A tryptophan on a helix of the target, LYR motif-containing protein 2 from Kickxellaceae, lies amid methionines and charged residues at the site where a nanobody is modelled to sit. The structures and every effect on binding described here are a model's plausible estimates, and none is a measurement.

The target: MHCTLRLATIAATKPPPLSFQQFIQRGKVIAMYRKYMRLTKRIPDKNDKREMRQWIRGDFDRYRSETDAQKIEVLLAQATRQYKEMESGMFSML

The starting nanobody: QVQLVESGGGLVQAGGSLRLSCAASGRTSSIDLIGWFRQAQGKEREFVATISLGRRLKYYTNSVKGRFTISRDDATNTVYLQMNSLKPEDTAIYYCAASLDYGIFGIFYPDNYDYWGQGTQVTVSS

Folding the sequences together gives this model.
């Protein structure tokens, strides 16, 4: 009769604390998220507003899981340039 | 694995209308965005309009807003660009493009579109 070995001593690995550069970068991501959410206030249709907020949140969740600092900077640059253009195109004509 | 075919271009007088079509075929179930870009002679490809197929949200460049309308036929995987009140500055090759990315970032930029059509010429005479 075989006993099951207990592996309870395998501890879950906690992610390391953010470096100072990662902390600053995360602040920029959160600030950009807030800018995008503010843009959605101008969407008159409630269903379109909800869909846009879900889309924005899903994308920023992907930023939160990214660990490559240079990749995050590229994404921030794209998001910033796009933010300026979305101010003019956010309200779609139906 | 995705093919896009544009049609509906041509020569039209200023103030006229054209309707462009983009028929998508192949592995289309993974397409999230279909959009239109245009390239005038000697210029870079620029964003015109895009539609999110899953979210039915639409975006336009400012210079065409109110004149152009992007729409989709769900049954045929065809996207249309209705172009009204055409101006000579709308003269360009119009390209259909598709993106497999679910993300909102980069929707205005050619580098973020994975598949491209061959283009259809639109010429607006004064």
């Amino acid at each position: 009769m075989h006993c099951t070995l207990r592996l309870a001593t395998i501890a879950a690995t906690k992610p390391p604390p953010l470096s100072f550069q990662q902390f600053i970068q995360r602040g920029k991501v959160i600030a950009m998220y807030r800018k995008y959410m503010r843009l959605t206030k101008r969407i008159p249709d409630k269903n379109d507003k909800r869909e846009m907020r879900q889309w924005i949140r899903g994308d920023f969740d992907r930023y939160r899981s990214e660990t490559d600092a240079q990749k995050i900077e590229v994404l921030l640059a794209q998001a910033t340039r796009q933010y300026k253009e979305m101010e003019s195109g956010m309200f779609s004509m139906l | 694995q995705v093919q896009l075919v544009e049609s509906g271009g041509g020569l039209v007088q200023a103030g006229g209308s054209l309707r462009l079509s983009c028929a998508a075929s192949g592995r289309t179930s993974s397409i999230d965005l279909i959009g239109w870009f245009r390239q005038a002679q000697g210029k870079e490809r620029e964003f015109v309009a895009t539609i999110s197929l899953g979210r039915r949200l639409k975006y336009y460049t400012n210079s065409v807003k109110g004149r152009f309308t992007i729409s989709r036929d769900d049954a045929t995987n065809t996207v249309y660009l209705q172009m009204n009140s055409l101006k000579p500055e709308d003269t360009a090759i119009y390209y259909c493009a598709a993106s497999l990315d679910y993300g909102i970032f980069g929707i205005f930029y050619p580098d973020n579109y994975d598949y491209w059509g061959q283009g259809t010429q639109v010429t607006v005479s004064s």

Numbering runs sequentially along each chain, without an antibody scheme. The tryptophan is the target's W55. Substitutions are always in the binder, and each variant is compared with the working design, the best so far.

## G106T and I107Y

What happens when G106T and I107Y enlarge two CDR3 residues whose backbones hydrogen-bond to the target's Q82, with I107 also resting on target W55?

The pair is predicted to weaken binding, and the model cannot place the variant reliably. The larger side chains may crowd the loop against Q82, though either could be responsible.

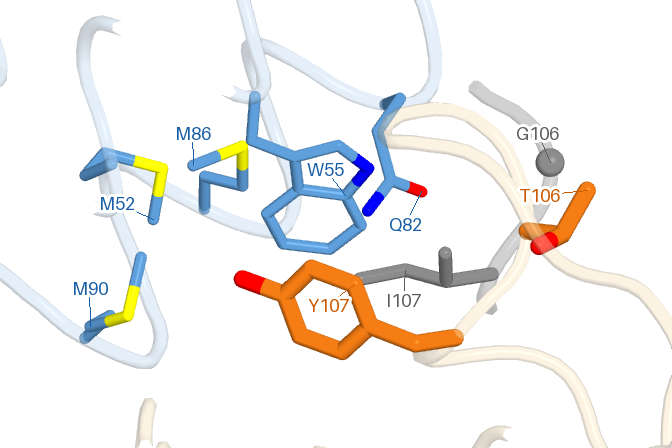
G106T and I107Y near target W55, Q82 and M86, with old side chains gray, new ones orange and target residues blue. Here and below, any dashes link polar atoms that lie close in one sampled model; the text goes by what most predictions agree on, which may be fewer bonds.

## I107L and F108I

How do I107L and F108I fare, given that I107 meets the target's W55 and Q82, and F108 lies against its Q82, E85 and M86?

The variant scores level with the working design and is not kept. Both new residues make backbone hydrogen bonds to Q82, perhaps offsetting the lost packing on W55, E85 and M86.

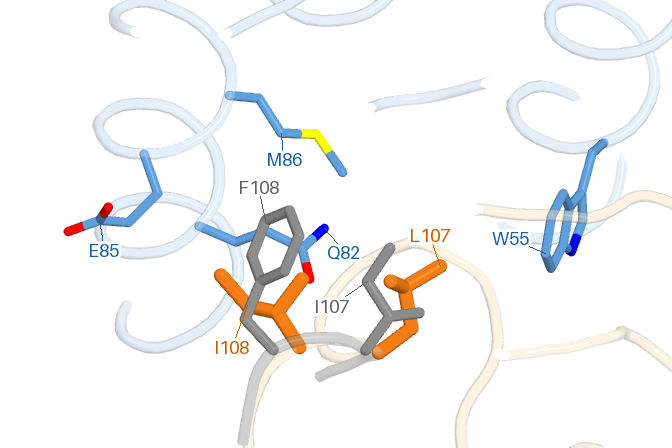
I107L and F108I beside target W55, Q82, E85 and M86.

## R56S and Y102R

What about R56S, at a CDR2 position with no stable target contact, together with Y102R, where the CDR3 backbone hydrogen-bonds to target W55?

This combination is computed to be favorable and becomes the working design. S56 stays free and R102 only grazes W55, while the binder's Y60 gains a backbone hydrogen bond to target S92 and packing on L94. The effect may be indirect, and neither substitution can be credited alone.

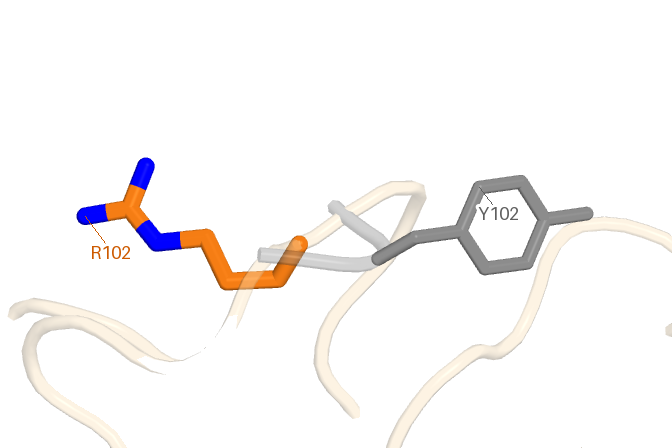
Y102R, with no target residue near enough to draw.

## R55G and G106F

The binder's R55 forms a salt bridge with target E51 and leans on Q54 and W55, while G106 bonds to target Q82. What follows from R55G with G106F?

Predicted binding weakens greatly, and no dependable pose emerges. The variant removes a charge pair and puts a ring where there was no side chain, and both could be costly.

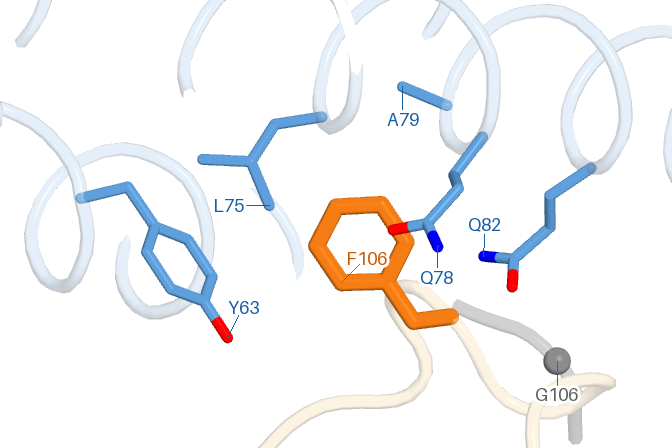
G106F among target Y63, Q78, A79 and Q82.

## K58Y and Y59H

In CDR2, K58 brushes the target's S92 and M93, and Y59 sits on its M52 and M93. What do K58Y and Y59H do?

They are predicted to be harmful, leaving the pose uncertain. Histidine is smaller and more polar than tyrosine and may suit the methionines less well, although K58Y could contribute.

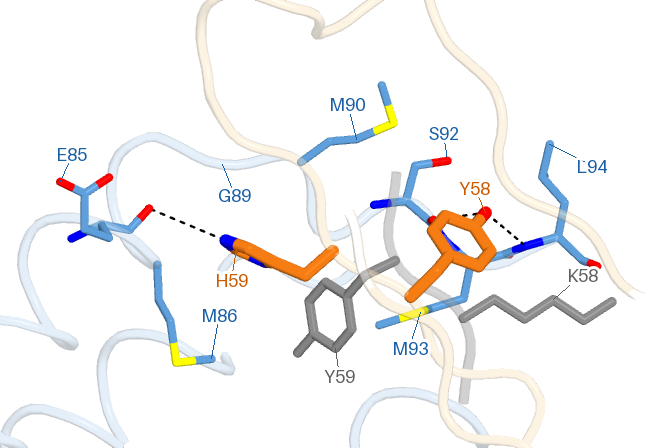
K58Y and Y59H near target M86, S92, M93 and L94.

## S52Y

The binder's small S52 touches target W55. How does S52Y compare?

It scores below the working design. Y52 packs against W55 and hydrogen-bonds to it, but the binder's L33 loses W55 and I104 loses target I56. The added ring may gain its contact at its neighbors' expense.

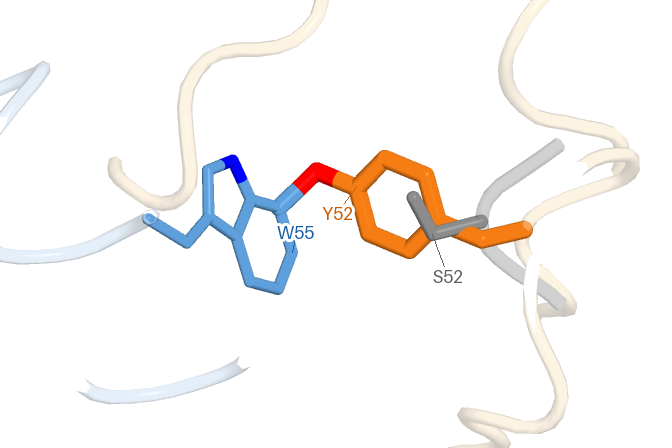
S52Y next to target W55.

## Y59M and I104N

What comes of Y59M, beside target M52 and M93, plus I104N, where isoleucine nestles among target M52, W55, I56 and D59 and bonds through its backbone to D59 and Q82?

The result is computed to be unfavorable. M59 keeps both methionines, but N104 lies instead against target R62 and L75, hydrogen-bonding to R62, and the binder's R55 loses its salt bridge. A polar amide probably cannot hold isoleucine's greasy niche, though the substitutions are not tested separately.

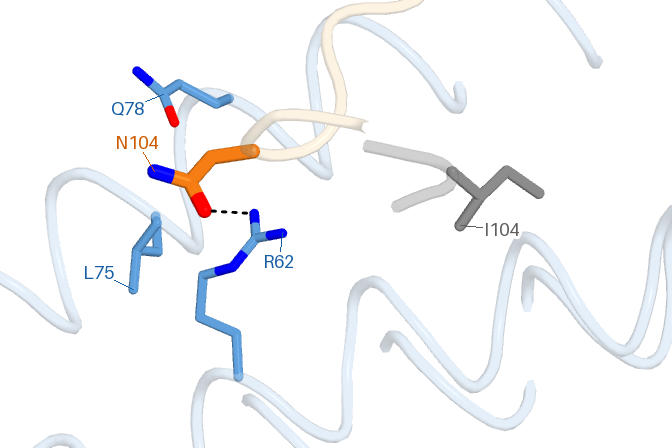
I104N with target R62, L75 and Q78, the old binder overlaid on the new pose.

## G106Y and I107K

What is the effect of G106Y and I107K, where glycine bonds to target Q82 and isoleucine covers target W55?

The variant scores far below the working design and has no trustworthy pose. Bulk at 106 may again obstruct the backbone's approach, and lysine brings a charge to a hydrophobic contact.

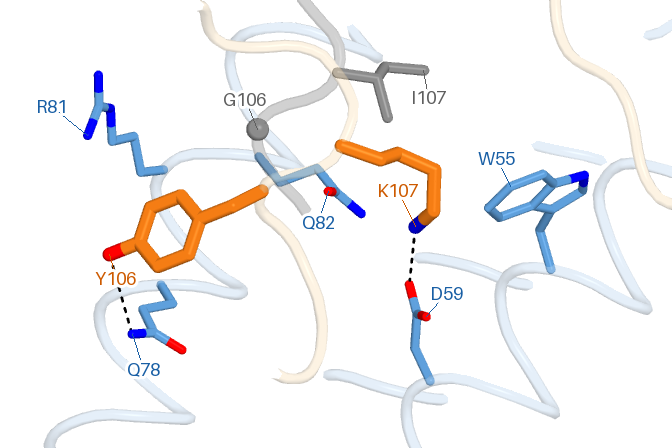
G106Y and I107K near target W55, D59, R81 and Q82.

## K58R

Does K58R matter, when the lysine only skims target S92 and M93?

It is predicted to be harmless but no help, so lysine stays. Arginine skims the same residues and L94, suggesting that these positive side chains do little at the interface.

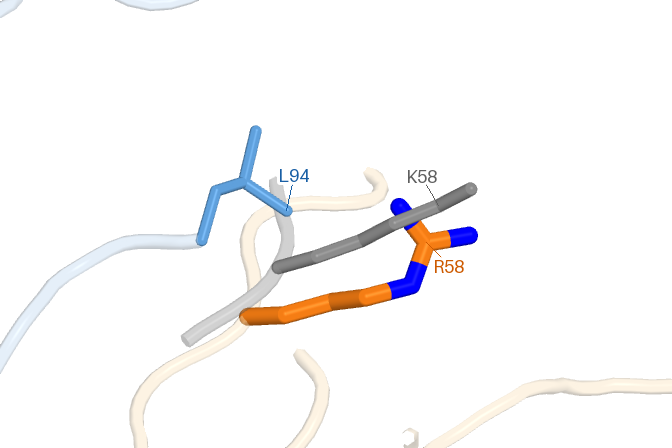
K58R beside target L94.

## R55G

What does R55G do alone, replacing the arginine that reaches target E51, Q54 and W55?

It is predicted to weaken binding. Glycine makes no lasting contact, and the binder's I107 also leaves W55, so the arginine's reach appears useful. The drop is smaller than with G106F added, which suggests that the ring at 106 carries its own cost.

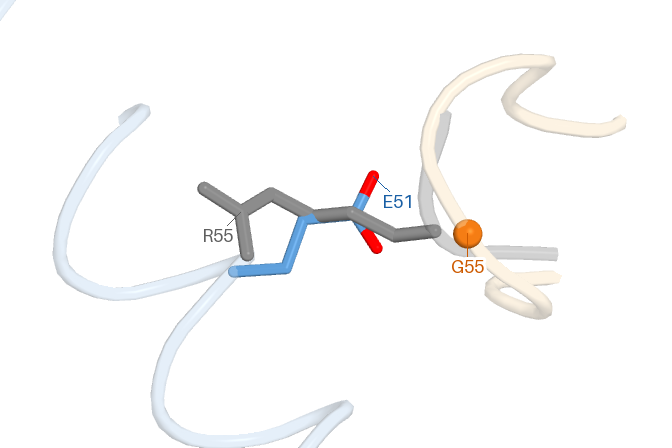
R55G and target E51, the old binder overlaid on the new pose.

## L57K and F108V

The binder's L57 spans target D48, E51, M52, W55 and M93, and F108 now rests on target M86 and F91. How do L57K and F108V perform?

Together they score below the working design, without a settled pose. Lysine could in principle pair with the nearby acids, but lost hydrophobic packing at either position may count for more.

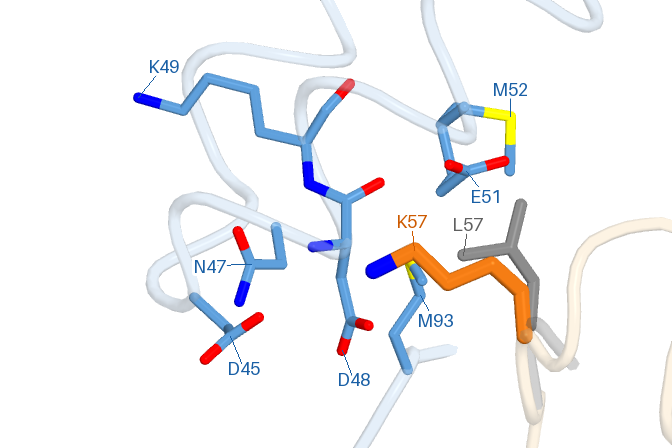
L57K near target D48, E51, M52 and M93, the variant overlaid on the earlier design's pose.

## I104V and F108K

What if I104V shortens the side chain against target M52, W55, I56 and D59, while F108K replaces the ring on target M86 and F91?

This is computed to be strongly unfavorable, and the model finds no convincing placement. Two hydrophobic contacts are probably undermined at once, and their shares cannot be separated.

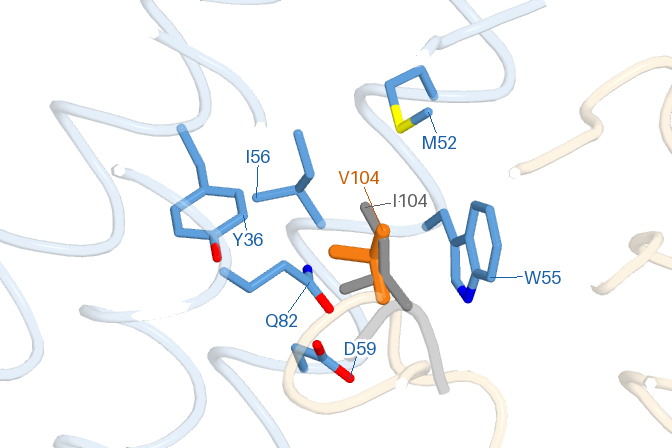
I104V among target Y36, M52, W55, I56, D59 and Q82.

## G103H

G103 in CDR3 makes only glancing contact with target W55, D59 and R62. What does G103H bring?

The substitution is predicted to be harmful, and the pose becomes doubtful. The loop may need glycine's flexibility or lack room for a ring.

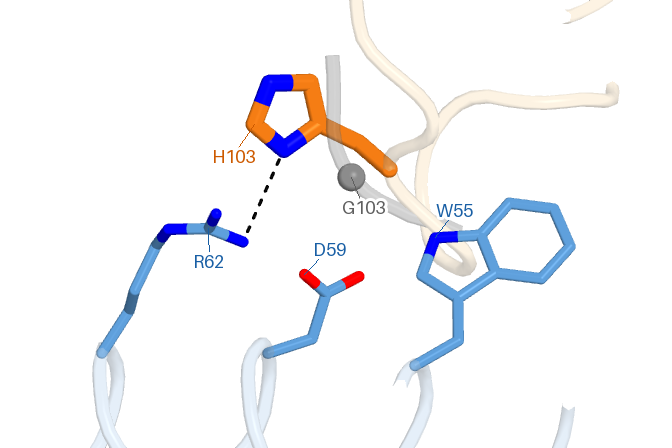
G103H near target W55, D59 and R62.

## L57I

How does L57I, which only moves a branch point, affect the residue lying across target D48, E51, M52, W55 and M93?

It is predicted to strengthen binding greatly and joins the working design. I57 retains E51, M52 and W55, while the binder's Y59 gains target M86, F91 and S92. The new shape may let the neighboring ring settle more fully.

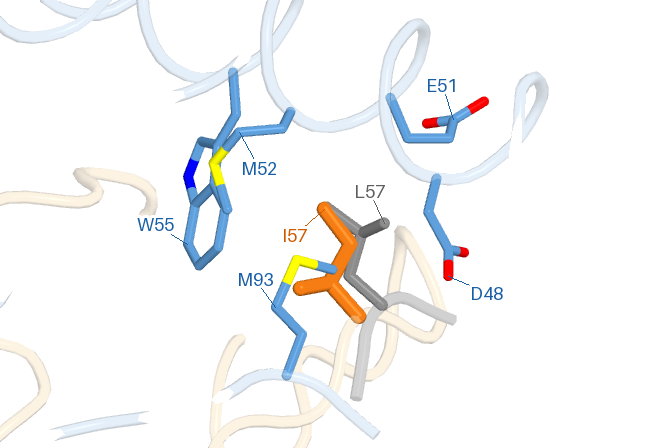
L57I against target D48, E51, M52, W55 and M93.

## I57L and Y59F

I57 touches target E51, M52 and W55, and Y59 touches target M52, M86, F91, S92 and M93. What happens with I57L and Y59F?

The variant scores above the working design and replaces it. L57 regains D48 and M93, F59 packs on M52, W55 and M93, and the binder's T61 and Y109 reach target F91. With leucine restored, Y59F is the only difference from the design before L57I, so it earns the credit for the gain over that design. A ring without a hydroxyl likely suits this nonpolar patch.

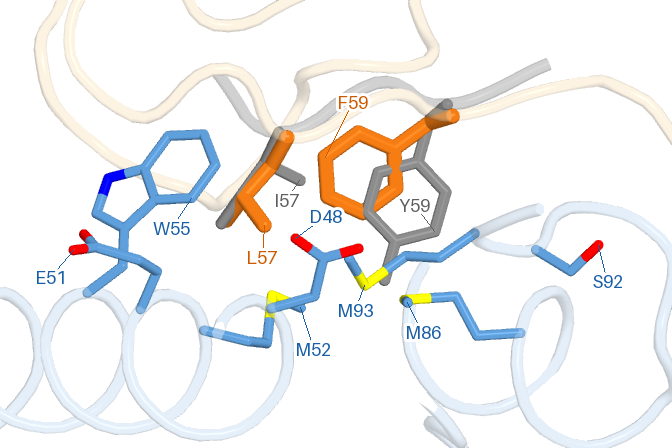
I57L and Y59F near target M52, W55, M86 and M93.

## S52Y and K58T

How does S52Y, against target W55, behave alongside K58T, where lysine lightly touches target S92, M93 and L94?

The pair is computed to be neutral and is not adopted. T58 forms a backbone hydrogen bond with L94 and Y52 stays on W55, but the binder's L57 loses target D48 and M93. Gains and losses may cancel.

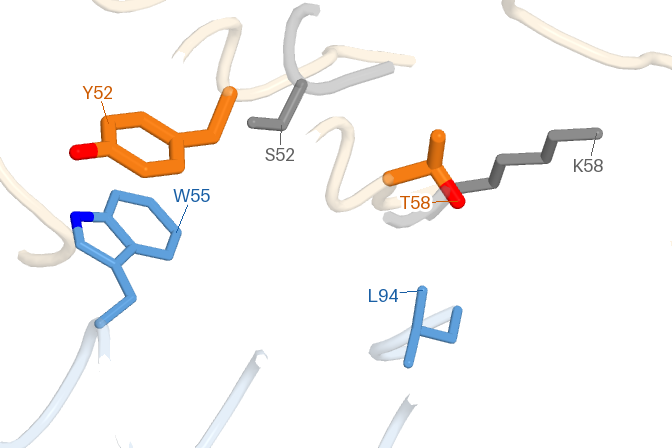
S52Y and K58T with target W55 and L94.

## K58M and F108L

What about K58M, at that same light contact, with F108L, where the ring lies on target Q82, M86 and F91?

Predicted binding weakens sharply. M58 only brushes L94, L108 trades M86 for E85, and the binder's T61 and Y109 lose target F91. The ring may help organize this patch, but F108I was tolerated in an earlier pair, and K58M could share the blame.

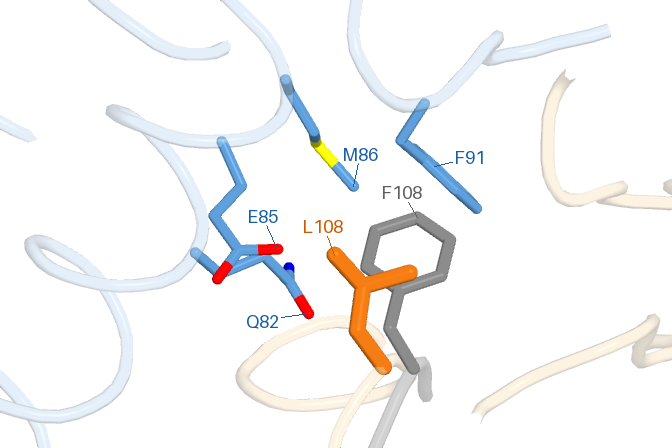
F108L beside target Q82, E85, M86 and F91.

## R55L

The binder's R55 now contacts only target W55. How does R55L fare?

It is computed to be unfavorable, although leucine packs on both E51 and W55. The contacts do not explain this, but arginine's positive charge near E51 may help even without a stable salt bridge.

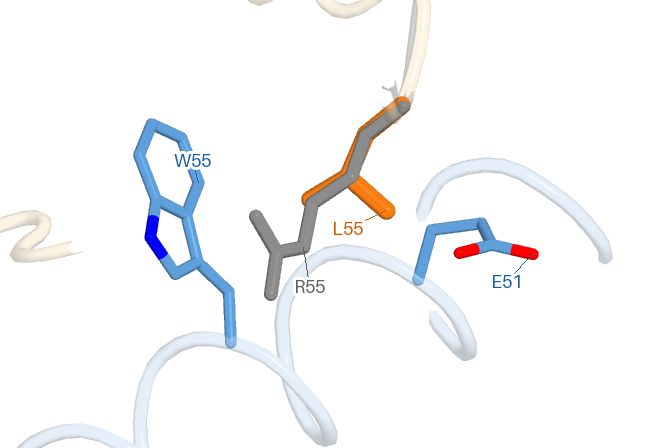
R55L near target E51 and W55.

## What the target wants

The best design carries R56S, Y59F and Y102R and scores far above the start, with a confidently predicted interface: QVQLVESGGGLVQAGGSLRLSCAASGRTSSIDLIGWFRQAQGKEREFVATISLGRSLKFYTNSVKGRFTISRDDATNTVYLQMNSLKPEDTAIYYCAASLDRGIFGIFYPDNYDYWGQGTQVTVSS

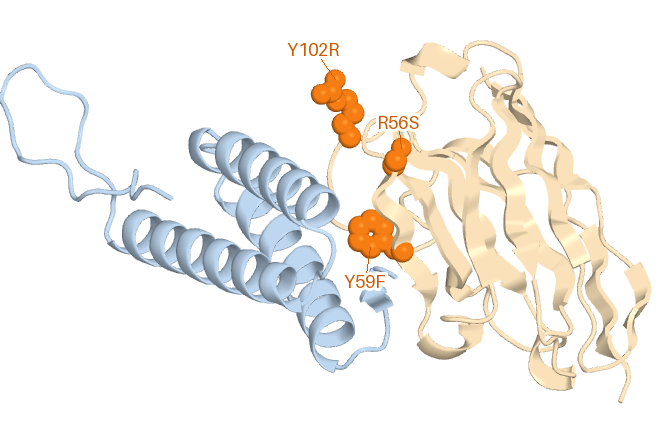
The final complex, with the target pale blue, the binder pale orange and side chains that differ from the start as orange spheres.

The predictions favor hydrophobic cover for the target's M52, W55 and M93: leucine or isoleucine at binder position 57, phenylalanine at 59 (tested with leucine at 57) and isoleucine at 104. Arginine is preferred at binder position 55, near target E51.

In CDR3, the favored design keeps glycine at 103 and 106 and backbone hydrogen bonds to target Q82. Its F105, never varied, sits among target Y36, F60, Y63 and A79, and F108 covers target M86 and F91. The framework adds backbone bonds to target M90 and S92.

The predictions argue against enlarging those glycines, replacing the binder's R55 with glycine or leucine, and putting polar or charged side chains at 57, 104, 107 or 108, though much of that evidence comes from paired substitutions. An added contact alone is no assurance of stronger predicted binding.